# Nanobody Variants Against a BolA Family Regulator

The target is a BolA family transcriptional regulator from Pseudomonadota.

Target sequence: MSARSDEIHHLLMQAFNPSALQVEDESWKHAGHTGAKESGGGHFVVHITAAKFSGKSRIACHRMVNQTLKDKFGPMIHALSIHTKAL

Starting nanobody, numbered sequentially along its chain: QVQLVESGGGSVQAGGSLRLSCAASGSIDWILRMGWYRQAPGKQRELVAAIWSNGITDYADFVKGRFTISRDNAKNTVYLQMNSLKPEDTAVYYCKARDLLGSPDDDEYQYWGQGTQVTVSS

The predicted pose of the binder on its target:
Amino acid sequence: MSARSDEIHHLLMQAFNPSALQVEDESWKHAGHTGAKESGGGHFVVHITAAKFSGKSRIACHRMVNQTLKDKFGPMIHALSIHTKAL
Amino acid sequence: QVQLVESGGGSVQAGGSLRLSCAASGSIDWILRMGWYRQAPGKQRELVAAIWSNGITDYADFVKGRFTISRDNAKNTVYLQMNSLKPEDTAVYYCKARDLLGSPDDDEYQYWGQGTQVTVSS
Repeated sequence: MSARSDEIHHLLMQAFNPSALQVEDESWKHAGHTGAKESGGGHFVVHITAAKFSGKSRIACHRMVNQTLKDKFGPMIHALSIHTKAL
Repeated sequence: QVQLVESGGGSVQAGGSLRLSCAASGSIDWILRMGWYRQAPGKQRELVAAIWSNGITDYADFVKGRFTISRDNAKNTVYLQMNSLKPEDTAVYYCKARDLLGSPDDDEYQYWGQGTQVTVSS
């Protein structure tokens, strides 16, 4: 629903052409007061089903997703939980 | 195996400076974030400063411009320049590195150093 989750969704759609993609913004679970000036990134959960994951280990699939989004860590993404499925 | 080696800790008078270094070695795919946490006796470990691979930094509010974090991505090394040190900065300082595969939901691909003592005398 957030603008950041829409941007993540867009990037993953372009990179993987997935048959299913859900991006959840869970930043509210981590909105505590840390006493630190964070870069502003949120906490997201990705559920993605794509043909590109076929024949690959879970770690390899997670690497593919993280590398697609690596330039968004910091200002957009502080933490990312990834759930992949192959077709 | 990933290993983090801290150096540069020690004892200094209030108002003094120290420079911490942390070098990461081993089977690291790509370091997304490196930083420093500290823990004084009886207190929880707290973020001091962190730097992302793209150069963006995070600082704890108590730093107030006294510390500067920097990173040499080619050497997988992070530095913490600590100026205007105060007795309340006395703690064990821990280096932390998060691999690109790391997740806050588990400890995999997140690595800690053994810590280096910083002692600031009044």

All structures and outcomes here come from computation, and none has been measured in an experiment.

## 1. Asn54Val

What happens when the nanobody's CDR2 takes the change Asn54Val?

By the model, the variant is more likely to bind than the starting design, and it becomes the reference for further changes. Asn54 hydrogen-bonds to the backbone of target Phe73, whereas valine rests against target Asp71. Compact nonpolar packing may be worth more here than a hydrogen bond that competes with water.

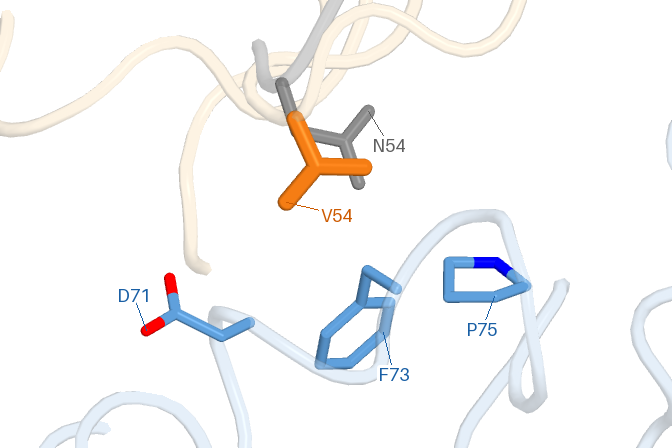
Asn54Val near target Asp71, Phe73 and Pro75, with the old side chain gray, the new one orange and target residues blue. Only one of the repeated predictions is pictured each time, with dashes for its possible hydrogen bonds; the text goes by what most predictions agree on, which may be fewer bonds.

## 2. Leu100Tyr

How does Leu100Tyr in CDR3 fare?

Binding becomes much less likely in the model, so the reference stands. Leu100 lies against Asn66 and Gln67 on a target helix. The tyrosine variant cannot be placed reliably on the target, leaving no new contacts to explain the result.

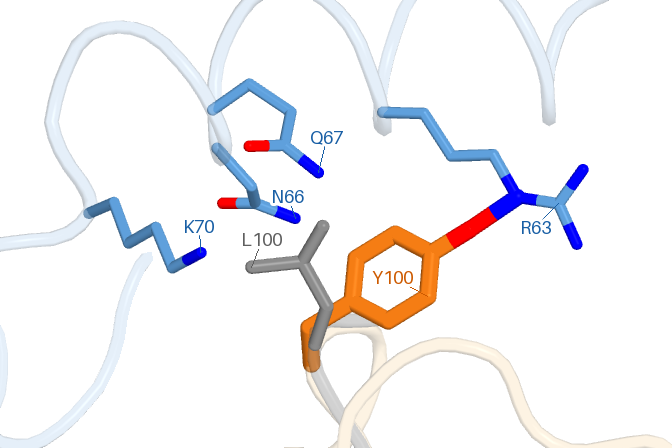
Leu100Tyr with target Arg63, Asn66, Gln67 and Lys70.

## 3. Leu101Met

What does Leu101Met do, one position along?

The model finds this variant more likely to bind, and Met101 joins the reference. Both side chains touch target His62 and Arg63. Unbranched, flexible methionine might settle against the helix more easily, but the contacts do not explain the gain.

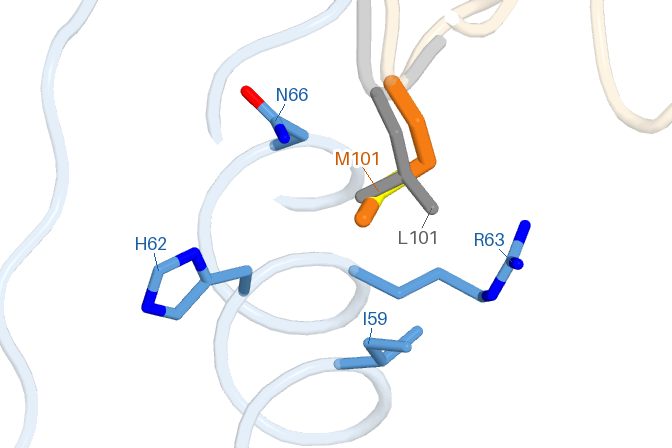
Leu101Met with target Ile59, His62, Arg63 and Asn66.

## 4. Val54Asn

With Met101 in place, what follows from Val54Asn?

The variant is predicted to be far less likely to bind, and valine stays. Asparagine recovers its hydrogen bond to the backbone of target Phe73 and gives up the packing on Asp71.

Other nanobody contacts shift too. Asp29 loses its salt bridge to target Arg63, and Trp30 moves from target Lys70 to Arg63. Leu100 trades contact with target Gln67 for a backbone hydrogen bond to Asn66, while Met101 reaches target Ile59. This wider rearrangement may contribute to the large penalty.

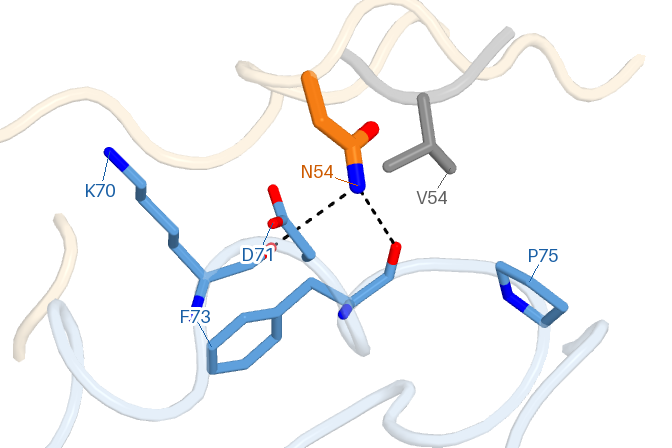
Val54Asn with target Lys70, Asp71, Phe73 and Pro75.

## 5. Asp58Lys

What is the effect of reversing a CDR2 charge with Asp58Lys?

It makes binding much less likely by the model and is dropped. Asp58 sits against target Glu38 and Ser39, while the lysine variant yields no dependable bound arrangement. A positive charge beside a glutamate looks attractive, so simple charge pairing does not account for this outcome.

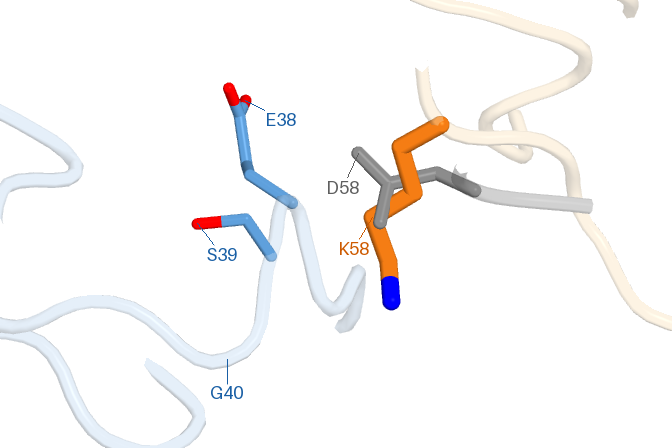
Asp58Lys with target Glu38, Ser39 and Gly40.

## 6. Ile56Thr

How does Ile56Thr, also in CDR2, compare with the reference?

This variant is computed to be more likely to bind, and Thr56 is carried forward. Isoleucine leans on target Pro75, whereas threonine only grazes Ser39 and Pro75. A smaller, polar side chain may be comfortable beside these target loops, though the contacts offer no clear reason.

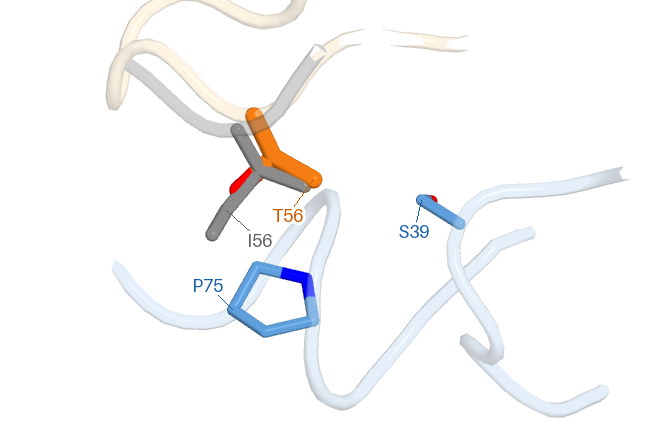
Ile56Thr with target Ser39 and Pro75.

## 7. Leu100Met

What comes of Leu100Met?

The model rates the variant less likely to bind, so the reference keeps leucine. Leu100 now touches target Asn66, Gln67 and Lys70. Methionine retains the first two but meets Arg63 in place of Lys70, which suggests that contact toward Lys70 is the more useful.

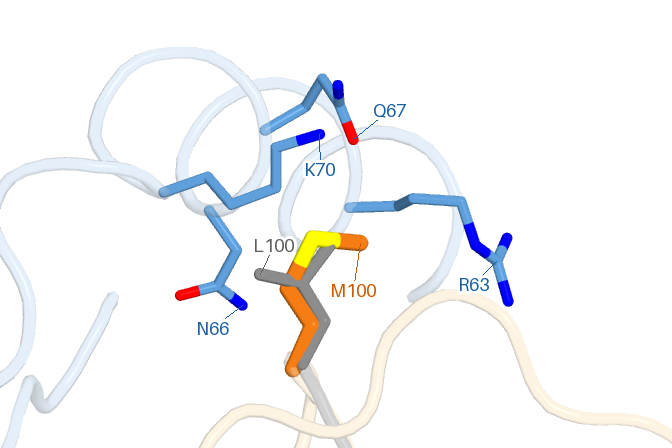
Leu100Met with target Arg63, Asn66, Gln67 and Lys70.

## 8. Ile28Thr, Leu32Ala and Leu100Tyr

What happens when Ile28Thr and Leu32Ala in CDR1 accompany Leu100Tyr?

Together they make the nanobody more likely to bind by the model, and all three enter the reference. Position 28 has no stable target contact before or after. Leu32 touches target Phe73, but alanine does not. Tyr100 picks up Phe73, keeps target Asn66 and Lys70, and leaves Gln67.

Meanwhile, nanobody Trp30 shifts from target Lys70 to Arg63 and Asn66, and the salt bridge with Arg63 passes from nanobody Asp29 to Asp99. Shortening residue 32 may make room for the tyrosine that fared poorly in variant 2, but no single change can be given the credit.

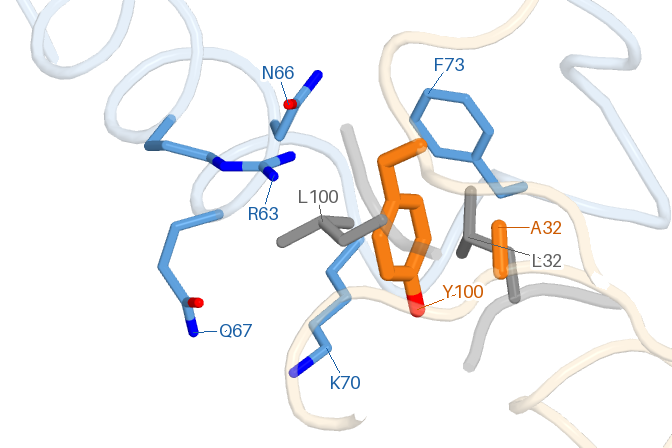
Leu100Tyr and Leu32Ala with target Arg63, Asn66, Gln67, Lys70 and Phe73.

## 9. Arg33Lys

How does the design respond to Arg33Lys in CDR1?

Predicted binding becomes less likely, and arginine is retained. Arg33 forms a salt bridge with target Glu38, while lysine merely brushes target His78. Both are positive, so the bridge probably depends on arginine's longer reach and broad guanidinium group.

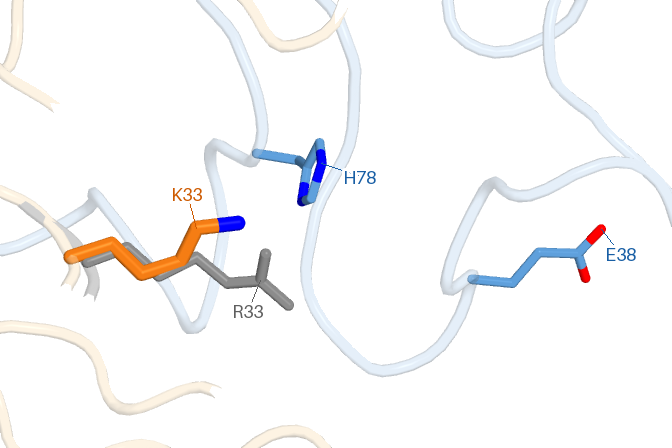
Arg33Lys with target Glu38 and His78.

## 10. Asp58Phe

What does the aromatic change Asp58Phe bring?

By the model, this variant is far less likely to bind, and it is set aside. In the current reference, Asp58 hydrogen-bonds to target Ser39. Phenylalanine lies against target Glu38 but has no polar side-chain group to replace that bond, a plausible source of the loss.

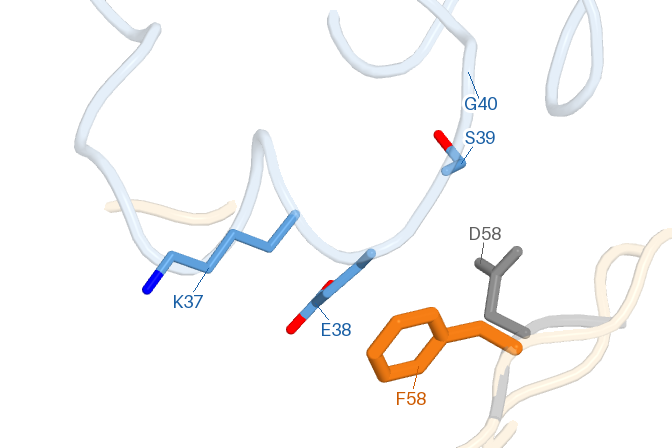
Asp58Phe with target Lys37, Glu38, Ser39 and Gly40.

## 11. Asp58Leu

What about Asp58Leu at the same position?

Binding is again much less likely in the model, so Asp58 remains. Leucine also exchanges the hydrogen bond to target Ser39 for contact with Glu38. Since it is closer to aspartate in size, lost polar chemistry seems a better explanation than bulk alone.

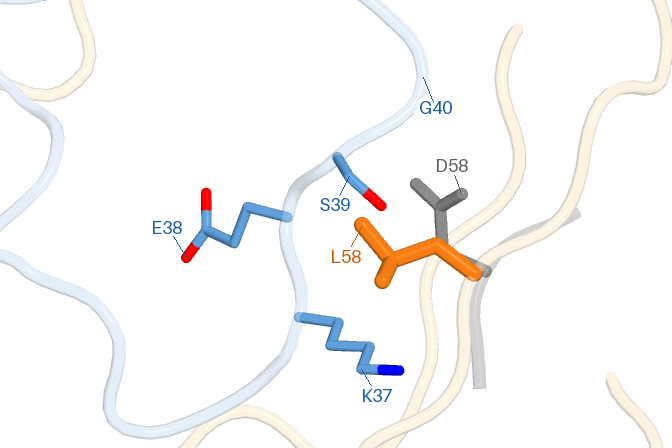
Asp58Leu with target Lys37, Glu38, Ser39 and Gly40.

## 12. Tyr100Val

Where does Tyr100Val leave the design?

The model judges it far less likely to bind, and the reference keeps tyrosine. Valine still touches target Asn66 and Phe73 but misses Lys70, as methionine did. With Ala32 present, the broad ring appears to span a surface that valine is too small to cover.

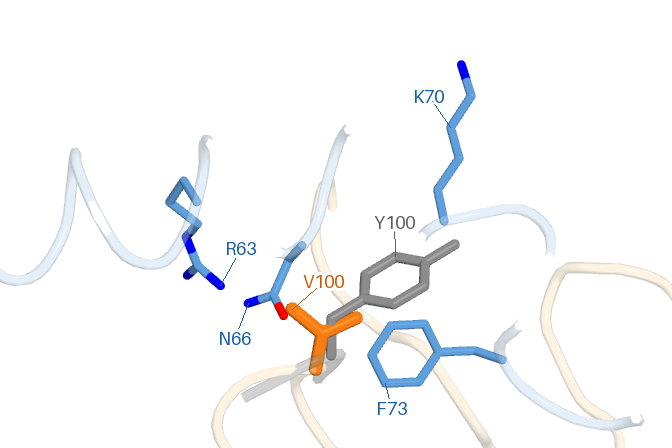
Tyr100Val with target Arg63, Asn66, Lys70 and Phe73.

## 13. Ser103Ile

What results from Ser103Ile in CDR3?

The variant is more likely to bind, according to the model, and becomes the reference. Serine has no lasting target contact, whereas isoleucine lightly touches Leu80 and Ser81 on a target strand. Nanobody Pro104 also loses contact with target His78. Added nonpolar surface or a shift in the loop may help, but such faint contacts leave the cause uncertain.

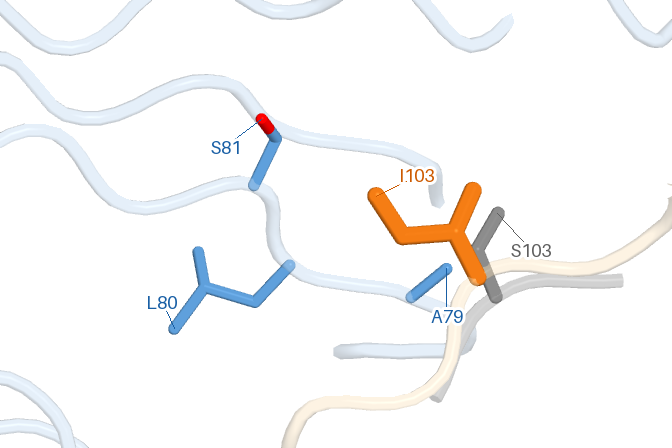
Ser103Ile with target Ala79, Leu80 and Ser81.

## 14. Met101Leu

How does Met101Leu behave in this background?

It leaves the nanobody about as likely to bind by the model, so Met101 stays. Either residue rests on target His62 and Arg63. Methionine's earlier advantage apparently depends on the surrounding sequence.

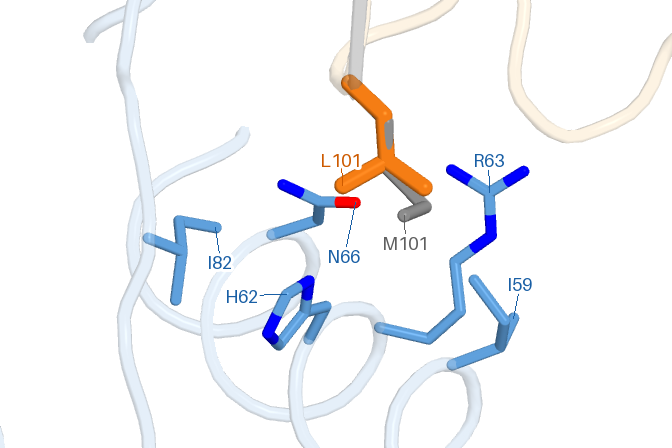
Met101Leu with target Ile59, His62, Arg63, Asn66 and Ile82.

## 15. Asp106Ser

What follows when Asp106Ser removes a charge from CDR3?

The predicted likelihood of binding is essentially unchanged, and the reference keeps Asp106. Neither side chain makes steady contact with the target, which probably explains the tolerance.

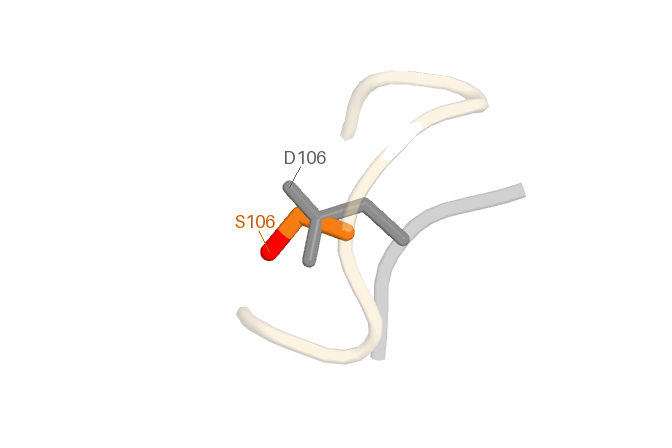
Asp106Ser, with no target residue near enough to be drawn.

## 16. Thr56Ile

What effect does Thr56Ile have now?

The model finds binding about equally likely, and Thr56 is kept. Isoleucine restores fuller contact with target Pro75, where threonine only skims Ser39 and Pro75. That packing seems to add little, and threonine's earlier benefit does not show in this background.

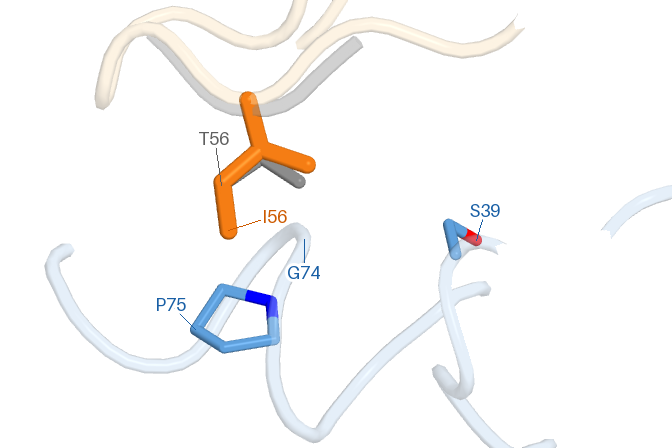
Thr56Ile with target Ser39, Gly74 and Pro75.

## The resulting design

The best design is variant 13, which carries Ile28Thr, Leu32Ala, Asn54Val, Ile56Thr, Leu100Tyr, Leu101Met and Ser103Ile. By the model, it is far more likely to bind than the starting nanobody, and its interface is predicted with confidence.

Final sequence: QVQLVESGGGSVQAGGSLRLSCAASGSTDWIARMGWYRQAPGKQRELVAAIWSVGTTDYADFVKGRFTISRDNAKNTVYLQMNSLKPEDTAVYYCKARDYMGIPDDDEYQYWGQGTQVTVSS

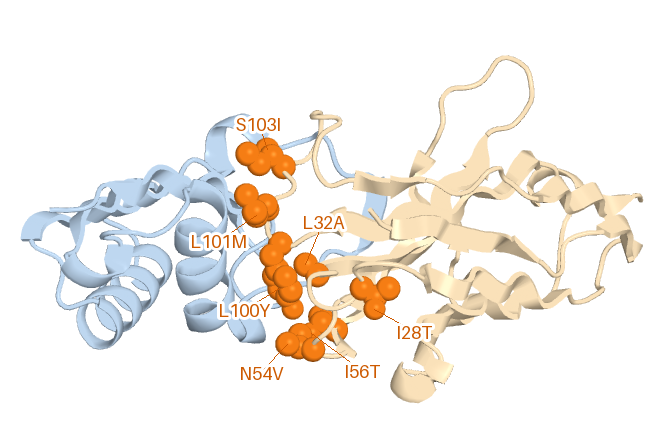
The whole final complex, with the target pale blue, the nanobody pale orange and side chains that differ from the start as orange spheres.

## What this target wants from a binder

Along the target surface from His62 to Phe73, the predictions favor aromatic and nonpolar packing. Nanobody Tyr100 spans target Asn66, Lys70 and Phe73, and is favored in the company of Ala32 and Thr28. Valine at 54 meets target Asp71, and either methionine or leucine at 101 covers target His62 and Arg63.

At the target's Glu38 and Ser39 loop, the predictions favor specific polar groups. Nanobody Asp58 hydrogen-bonds to Ser39 and outperforms every replacement tried, despite the like charge of Glu38 nearby. Arginine is preferred to lysine at 33, although its salt bridge is not among the final design's main contacts.

Other nanobody residues support the modelled interface but were never varied. Trp30 lies on target Arg63 and Asn66, Trp52 on target Phe73, Gly74 and His78, and Pro104 on target His43 and Ala79. Arg98 hydrogen-bonds to the backbone of target His78, and Asp99 pairs with target Arg63.

At the nanobody's more peripheral positions, the predictions favor isoleucine over serine at 103, and accept threonine or isoleucine at 56 and aspartate or serine at 106. They argue against asparagine at 54, against lysine, phenylalanine or leucine at 58, and against methionine or valine at 100 in the backgrounds tried. They also disfavor introducing Tyr100 on its own, so that position is best chosen together with the residues around it.